# Design review of a minibinder against a YdhG-like protein

The target is a YdhG-like domain-containing protein from Bacteroidota. Its binding site combines strands rich in aromatic and other hydrophobic side chains with loops that present a phenylalanine, basic residues and open backbone groups.

Target sequence: MPTNLESFYIQQDEPLRSYFISLRDIILQHDKDITNAWKFNMPFFLYKGKMFCYIWTHKKRQQPFIGFSEGKRMEHPGLTFENRSRIKIMILDAGKELPVNTIKQVLDMAIELVKRDL

Starting binder, 89 residues: MKTKEEYKKKAEELEEKLEEIGERSKKSEKIDELLEKMPKEEAAIAVLILADRGKIEVDEANVYLADLDPEFEGVEYWRKKFGLPPLEQ

The two are predicted to dock like this:
């Protein structure tokens, strides 16, 4: 029986399914200390056990996004609050190639905040 | 153990204080300050009520819940106990 985390990835319709799997791999491969876990009905990523981002589907846009838990402490043109006050999100387009370099830049910023708070 | 009415009253007090805030950056600081003053259980219920009333986004609520107690499997228990809808967006 698949876990909730596994189900999140395998039960998506294409093109989101392949996109989320690729996105997960990019995030996990970015740093050896990153892990993926199912918490509070979302697939969170943790750096050395500390949650720092998650991935989800934007309901209205029907597109994937990365949410950054410390978004208010981050400034990057790829991040937006929308209707949030703490979290910023990076909205992606499953019909296009993953913006890997941009994602890595923002992951570096988020991980530096985790390191500083440890 | 506190009653359902006591938890709802505390969440309503939080909601009132948040309504006084007009600036986005001050809103997140105020939420942090208010949640710090509560036992984790109360804070979790307040977060659930705020999300249900549209005062914070659902994914943001889940981040606050994760911060409060990542081992707090009882979030679903409390949500059902207080008759709150699932946090889905």
């Amino acid at each position: 029986m698949p876990t909730n985390l596994e189900s999140f990835y395998i039960q998506q319709d294409e093109p989101l399914r392949s996109y989320f799997i690729s996105l997960r791999d990019i995030i996990l491969q970015h740093d050896k200390d990153i892990t993926n876990a199912w918490k509070f009905n979302m697939p969170f990523f943790l750096y050395k056990g500390k949650m720092f981002c998650y991935i989800w589907t934007h309901k209205k846009r029907q597109q994937p996004f990365i949410g950054f838990s410390e978004g208010k402490r981050m400034e990057h043109p790829g991040l937006t609050f929308e209707n949030r006050s703490r979290i910023k999100i990076m909205i992606l387009d499953a019909g296009k190639e993953l913006p890997v370099n941009t994602i890595k830049q923002v992951l570096d910023m988020a991980i530096e905040l985790v390191k500083r708070d440890l | 153990m506190k009653t359902k009415e006591e938890y709802k009253k505390k969440a309503e007090e939080l909601e009132e204080k948040l309504e006084e805030i007009g600036e986005r950056s001050k809103k997140s600081e105020k939420i942090d300050e208010l949640l710090e003053k509560m036992p984790k259980e109360e804070a979790a219920i307040a977060v659930l009520i705020l999300a249900d009333r549209g005062k914070i986004e659902v994914d943001e609520a889940n981040v606050y819940l994760a911060d409060l107690d990542p081992e707090f499997e009882g979030v679903e228990y409390w949500r059902k106990k207080f008759g709150l809808p699932p946090l889905e967006q």

The starting binder lays helix 4 across the site, while helix 2 meets target K72 and the target loop from F81 to I87. All structures and binding effects described here are computed, and none has been measured. Each step applies its substitutions to the running best, initially the starting design.

## Step 1: R24Y+E60Y

Predicted affinity after R24Y+E60Y stands far below that of the running best. Binder R24, in helix 2, lies against target F81 and S85 and hydrogen-bonds to the R84 backbone. Binder E60, in helix 4, bonds to the backbone of target S85, R86 and I87. Bulky tyrosines probably cannot reproduce this polar grip on the loop, but the variant has no reliable modelled placement, and the two effects cannot be separated.

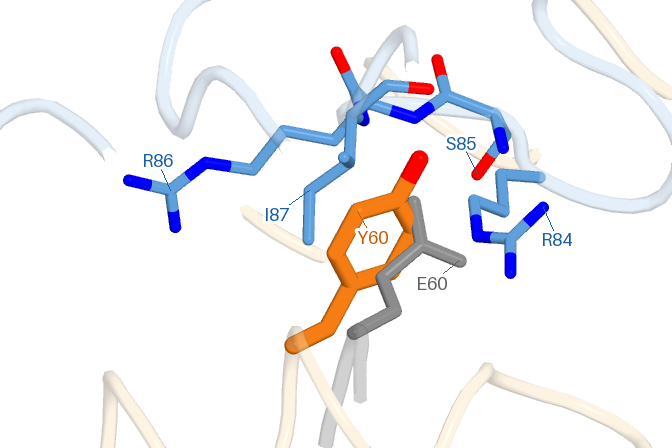
E60Y is overlaid on the earlier pose, with the old side chain gray, the new one orange and target R84, S85, R86 and I87 blue. Here and below, any dashes link polar atoms that lie close in one sampled model; the description keeps to bonds found in a majority of the models.

## Step 2: R24I+D59T

Set against the running best, R24I+D59T is predicted to bind far more weakly. Binder D59, in helix 4, touches target M42, hydrogen-bonds to Y54 and forms a salt bridge with R84. Threonine lacks the charge for that bridge, and isoleucine cannot make the side-chain hydrogen bond of binder R24. Either loss could explain why the variant finds no dependable position on the target.

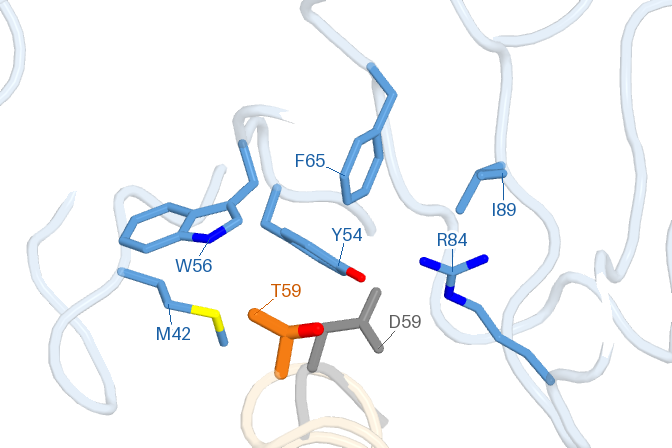
D59T is shown among target M42, Y54, W56 and R84.

## Step 3: E60S

Following E60S, the modelled complex is far less stable, and its arrangement is uncertain. This step isolates binder position 60. A glutamate carboxylate can accept hydrogen bonds from successive backbone amides, which suits the target's S85 to I87 stretch. Serine is neutral and probably too short to do the same job.

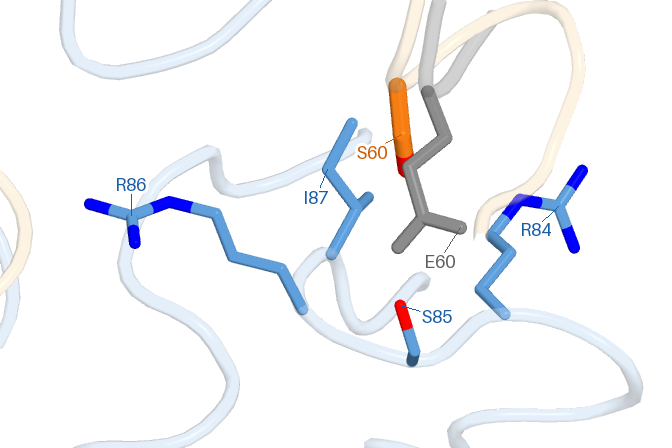
E60S is shown beside the target loop from R84 to I87.

## Step 4: F72E

Computed affinity after F72E falls below that of the running best. Binder position 72, in helix 5, only grazes target F40 with either side chain. Elsewhere, binder R24 loses its hold on target R84 and S85, and binder S28 parts from target R86, although binder E60 and Y64 gain hydrogen bonds to target S85. The local contacts do not explain the decline, which may reflect the loosening of helix 2.

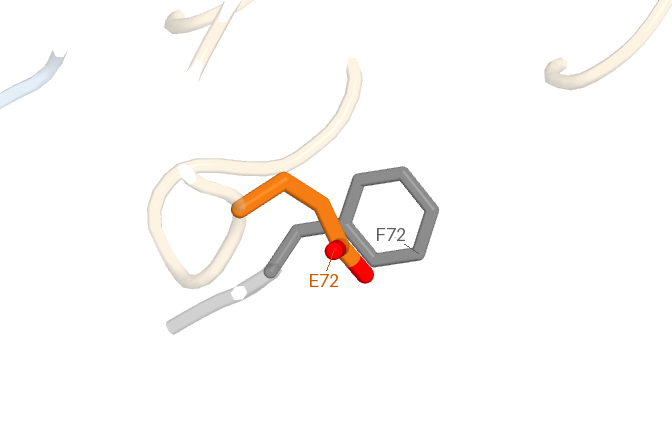
F72E is shown with no target residue close enough to draw.

## Step 5: K27Q

The K27Q variant is compared with the running best, and its predicted binding is about the same. Binder K27, in helix 2, rests against target S85 without a salt bridge. Glutamine makes only faint contact there, and binder R24 loses its contact with target F81. Neither contact appears to contribute much, and the substitution is not kept.

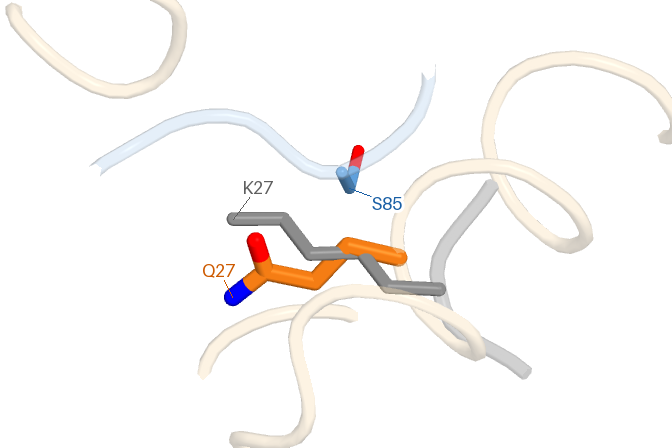
K27Q is shown next to target S85.

## Step 6: L65E

Following L65E, the complex is predicted to be much less stable. Binder L65, in helix 4, sits against the ring of target F40, and the glutamate variant cannot be placed with confidence. The likely cost is that a carboxylate must give up water beside an aromatic surface that leucine covers comfortably.

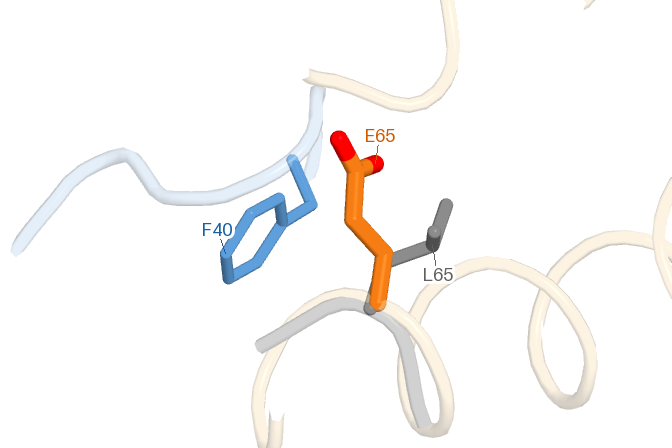
L65E is shown next to target F40.

## Step 7: D59Y+E60K+D67E

Expected affinity after D59Y+E60K+D67E lies far below that of the running best. These helix 4 acids all face the target's basic loop: binder D59 pairs with target R84, binder D67 pairs with target R86, and binder E60 holds the backbone. Removing one negative charge and reversing another probably spoils that match, and no trustworthy pose emerges. The milder D67E cannot be judged in this company.

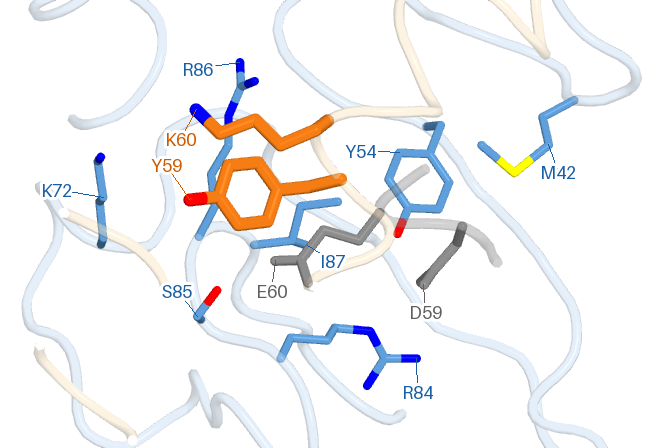
D59Y and E60K are overlaid on the earlier pose near target M42, Y54, K72 and R84 to I87.

## Step 8: D59Q

Set against the running best, D59Q shows inferior predicted binding. Glutamine keeps contact with target M42 and Y54 and reaches W56, but loses the Y54 hydrogen bond and the R84 salt bridge. Binder E57 pairs with target R84 instead, while binder R24 and S28 lose hydrogen bonds. Filling the space is apparently not enough, and the site seems to prefer aspartate's charge and short reach.

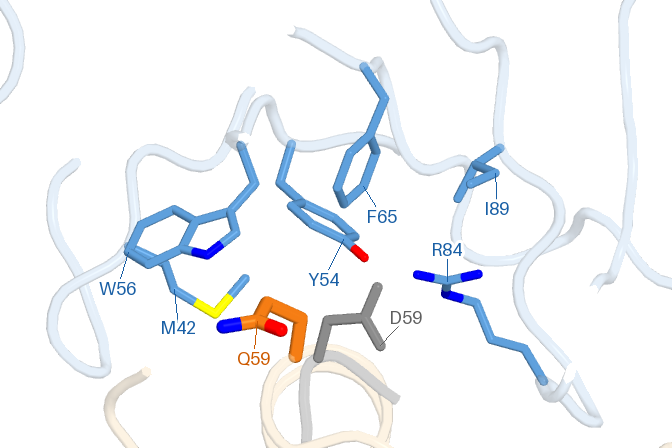
D59Q is shown among target M42, Y54, W56 and R84.

## Step 9: S28A+I45V+E57D

Following S28A+I45V+E57D, the computed complex is less stable. Alanine at binder position 28, in helix 2, still touches target S85 but gives up the K72 hydrogen bond and the R86 contact. Shortening binder loop residue E57 leaves it almost out of reach of target N83 and R84. Binder position 45, in helix 3, has no lasting target contact either way. The two interface changes are plausible causes, though neither is isolated.

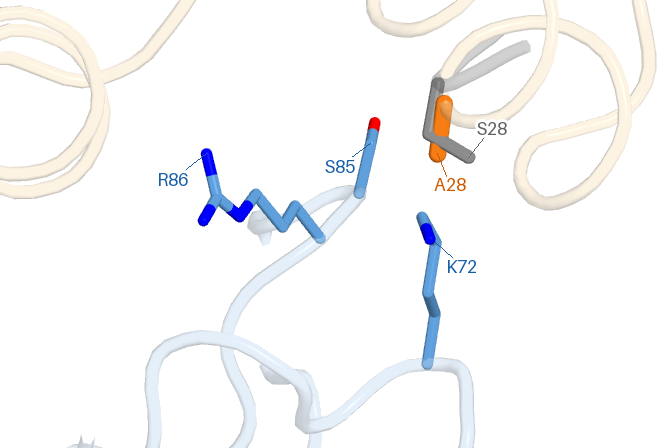
S28A is shown with target K72, S85 and R86.

## Step 10: D59S+N62D

Predicted affinity after D59S+N62D stands far below that of the running best, with no reliable bound arrangement. Serine cannot replace the salt bridge from binder D59 to target R84. Binder N62, also in helix 4, touches target F40 and M42 and hydrogen-bonds to the F40 backbone. Aspartate there would put a charge among nonpolar side chains, so both substitutions may contribute.

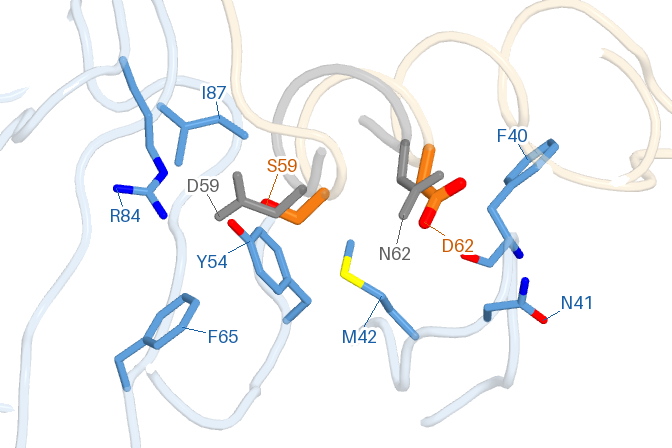
D59S and N62D are overlaid on the earlier pose near target F40, M42, Y54 and R84.

## Step 11: D32Y

The D32Y variant is set against the running best, and its modelled binding is inferior. Binder D32, in helix 2, forms a salt bridge with target K72, whereas tyrosine leans on target R86. Binder K27 and S28 also lose contacts, including the S28 hydrogen bond to target K72. New contacts with target N83 and M51 evidently fail to compensate, suggesting that an acid facing K72 is worth keeping.

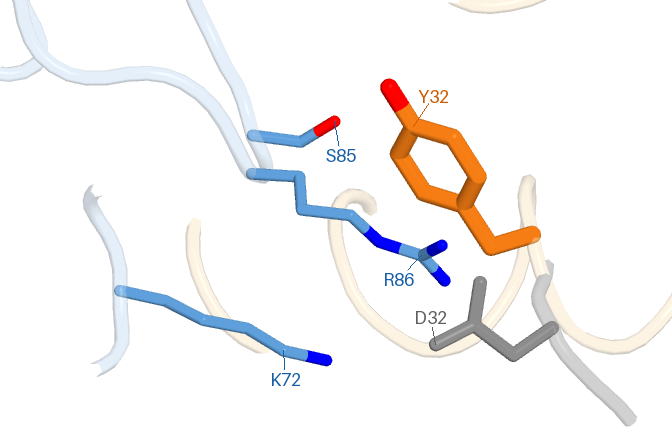
D32Y is shown with target K72, S85 and R86.

## Step 12: A66F

Following A66F, the complex is predicted to be more stable, and this variant becomes the running best. Binder A66, in helix 4, reaches only target F44. Phenylalanine spreads across target K39, F40, F44, L46 and M51, probably burying a largely hydrophobic patch that alanine leaves underfilled. The backbone of binder P70 also gains a hydrogen bond to target K39, while binder V63 loses touch with target F44.

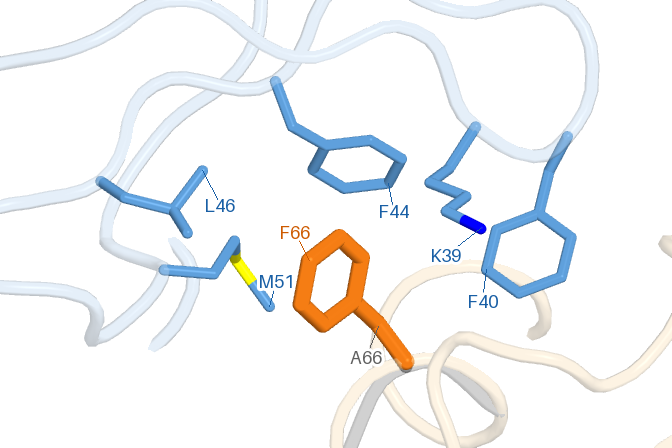
A66F is shown among target K39, F40, F44, L46 and M51.

## Step 13: V63N+F66Y

Computed affinity after V63N+F66Y lies far below that of the new running best. Binder V63, in helix 4, nestles among target M51, Y54, S69 and I87, beside the patch covered by binder F66. Both substitutions bring polar groups into this mostly nonpolar region, where they may lack hydrogen-bond partners. The variant's pose is uncertain, and neither substitution can be blamed alone.

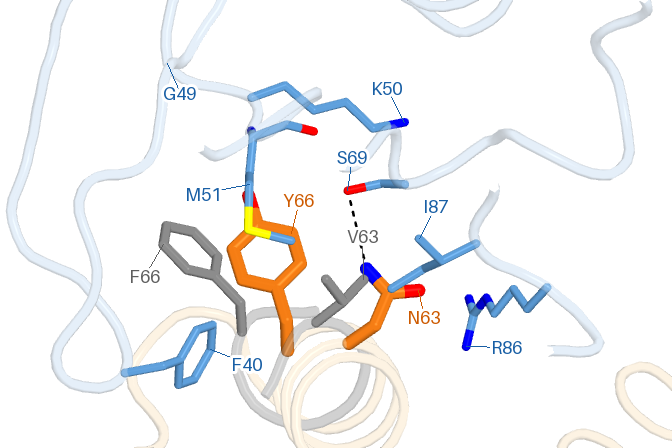
V63N and F66Y are shown near target F40, M51, S69 and I87.

## Step 14: R24K+I31P

Compared with the running best, R24K+I31P is predicted to bind more weakly. Binder R24 now hydrogen-bonds to the backbone of target E82 and R84, whereas lysine keeps the charge but makes no persistent contact. Proline at binder position 31 touches target S85 more fully than isoleucine, yet may distort helix 2, where S28 loses its bond to target K72. New hydrogen bonds to target S85 and N41 do not appear to offset these changes.

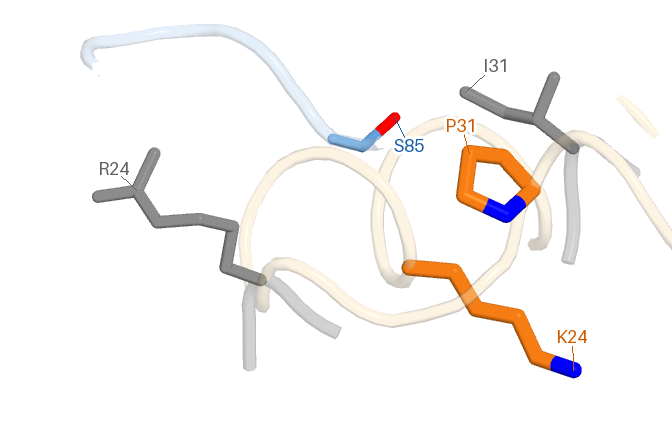
R24K and I31P are shown near target S85, with the old binder overlaid on the new pose.

## Step 15: G74I

Following G74I, the modelled complex is about equally stable, and the substitution is not kept. Binder G74, in helix 5, skims target F40, and isoleucine finds no steady partner. Target K39 trades its hydrogen bond to the binder P70 backbone for a salt bridge with binder D69. Added hydrophobic bulk seems to offer little when it covers no target surface.

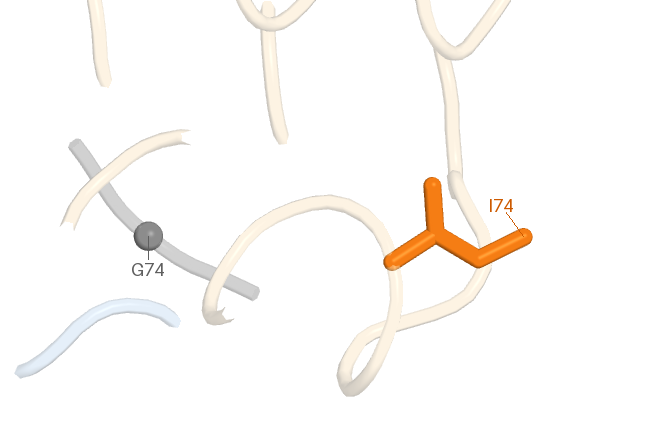
G74I is shown with the old binder overlaid on the new pose and no target residue close enough to draw.

## Step 16: D32E+N62A+P70I

Predicted affinity after D32E+N62A+P70I stands above that of the running best, and all three substitutions are carried forward. The longer acid at binder position 32 bridges to target R86 as well as K72. Binder N62, by now only resting against target F40, gives way to an alanine that lightly brushes F40, M42 and F44. Binder loop position 70 keeps its backbone bond to target K39.

Binder S28 also gains a hydrogen bond to the target S85 backbone, and binder E88 meets target M1. The added salt bridge and the removal of an amide from nonpolar surroundings are both reasonable explanations, but their shares are unknown.

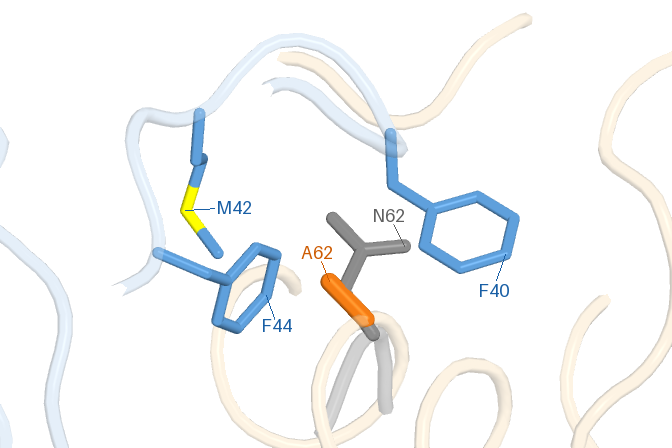
N62A is shown with target F40, M42 and F44.

## Step 17: R24Q+E60L+F72L

Set against the running best, R24Q+E60L+F72L shows far inferior predicted binding. Binder L60 still touches target I87, but its side chain cannot hydrogen-bond to the loop, and binder Q24 only skirts target N83 to S85. Binder K27 and S28 lose contacts too, while binder L72 preserves the contact with target F40. Release of the basic loop is the likely cause, in line with step 3.

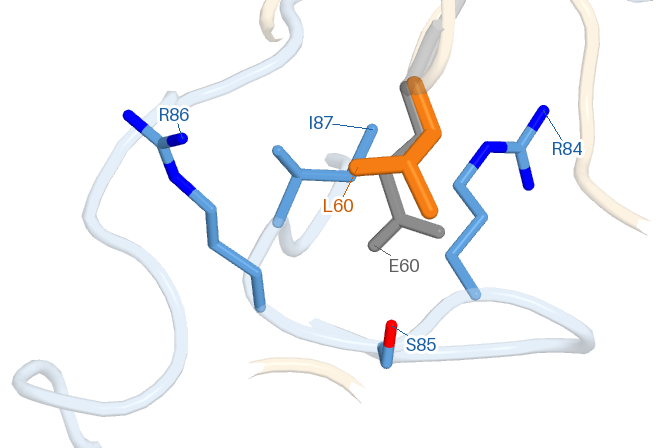
E60L is shown beside target R84, S85, R86 and I87.

## Step 18: A51L+F72E

Following A51L+F72E, the computed complex is more stable, and both substitutions join the running best. Binder E72 retains phenylalanine's contact with target F40, adds K39 and hydrogen-bonds to the F40 backbone. Binder position 51, in helix 3, has no sustained target contact before or after. The gain comes although binder E60 loses its bonds to the backbone of target R86 and I87.

F72E alone lowers predicted affinity in step 4, where position 72 scarcely reaches the target. The intervening substitutions may bring it within range, or A51L may help from within the binder, and this step cannot distinguish the two.

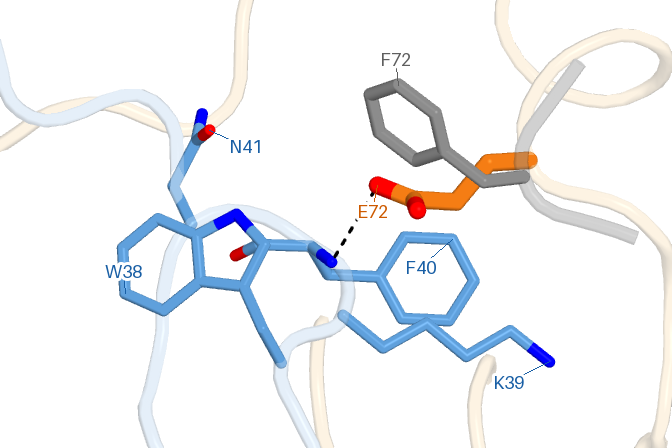
F72E is shown with target W38, K39, F40 and N41.

## Step 19: I45V+K55R+E57L

Expected affinity after I45V+K55R+E57L stands roughly level with that of the running best, which is retained. Binder positions 45, in helix 3, and 55, in a loop, make no regular contact with the target. Binder L57 lies against target N83 and R84 as glutamate does, suggesting that charge is dispensable there. The backbone of binder L87 gains a bond to target N41, while binder R24 loses its bond to target E82 and binder Y64 leaves target R86.

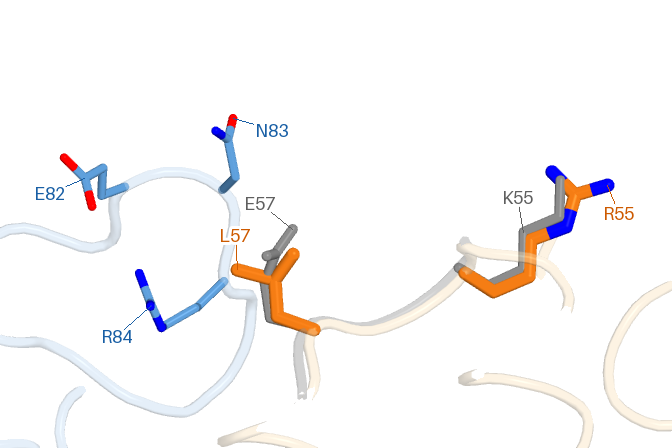
K55R and E57L are shown near target E82, N83 and R84.

## The resulting design

The overall best is the step 18 design, which carries D32E+A51L+N62A+A66F+P70I+F72E. Its predicted binding is far better than that of the starting design, and its interface is modelled with confidence.

Final binder: MKTKEEYKKKAEELEEKLEEIGERSKKSEKIEELLEKMPKEEAAIAVLILLDRGKIEVDEAAVYLFDLDIEEEGVEYWRKKFGLPPLEQ

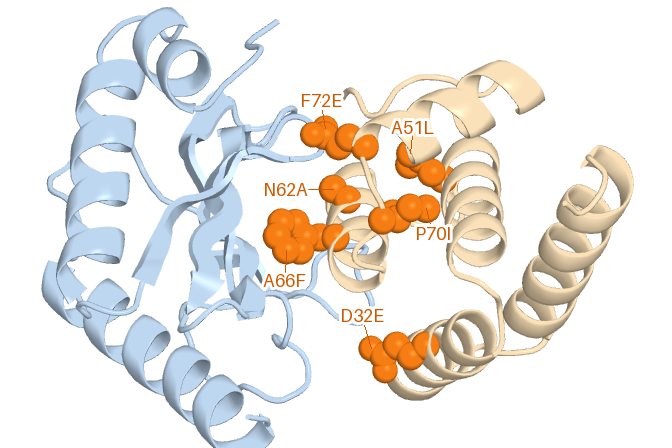
The whole final complex is shown with the target pale blue, the binder pale orange and the side chains that differ from the start as orange spheres.

## What this target wants from a binder

The predictions favor well-placed acids facing the target's basic loops. Binder position 59 wants aspartate to engage target Y54 and R84, and position 60 wants glutamate to reach the backbone around target S85. Every variant that replaces either is predicted to bind more weakly. Binder position 32 suits an acid facing target K72, with glutamate also reaching R86. Binder R24, S28 and D67 are sensible to retain, although they are only ever changed alongside other residues.

Over the strands and around target F40, the predictions favor hydrophobic cover. Phenylalanine at binder position 66 is the only gain traced to a single substitution, and it sits alongside binder V63, L65 and a small A62. Glutamate at binder position 72 can bond to the target F40 backbone, but its value appears to depend on the rest of the design.

The changes to avoid are removing or reversing the charges at binder positions 32, 59 and 60, placing an acid at 65, and making 63 and 66 more polar together. The substitutions K27Q, G74I and I45V+K55R+E57L are tolerated but bring no predicted gain.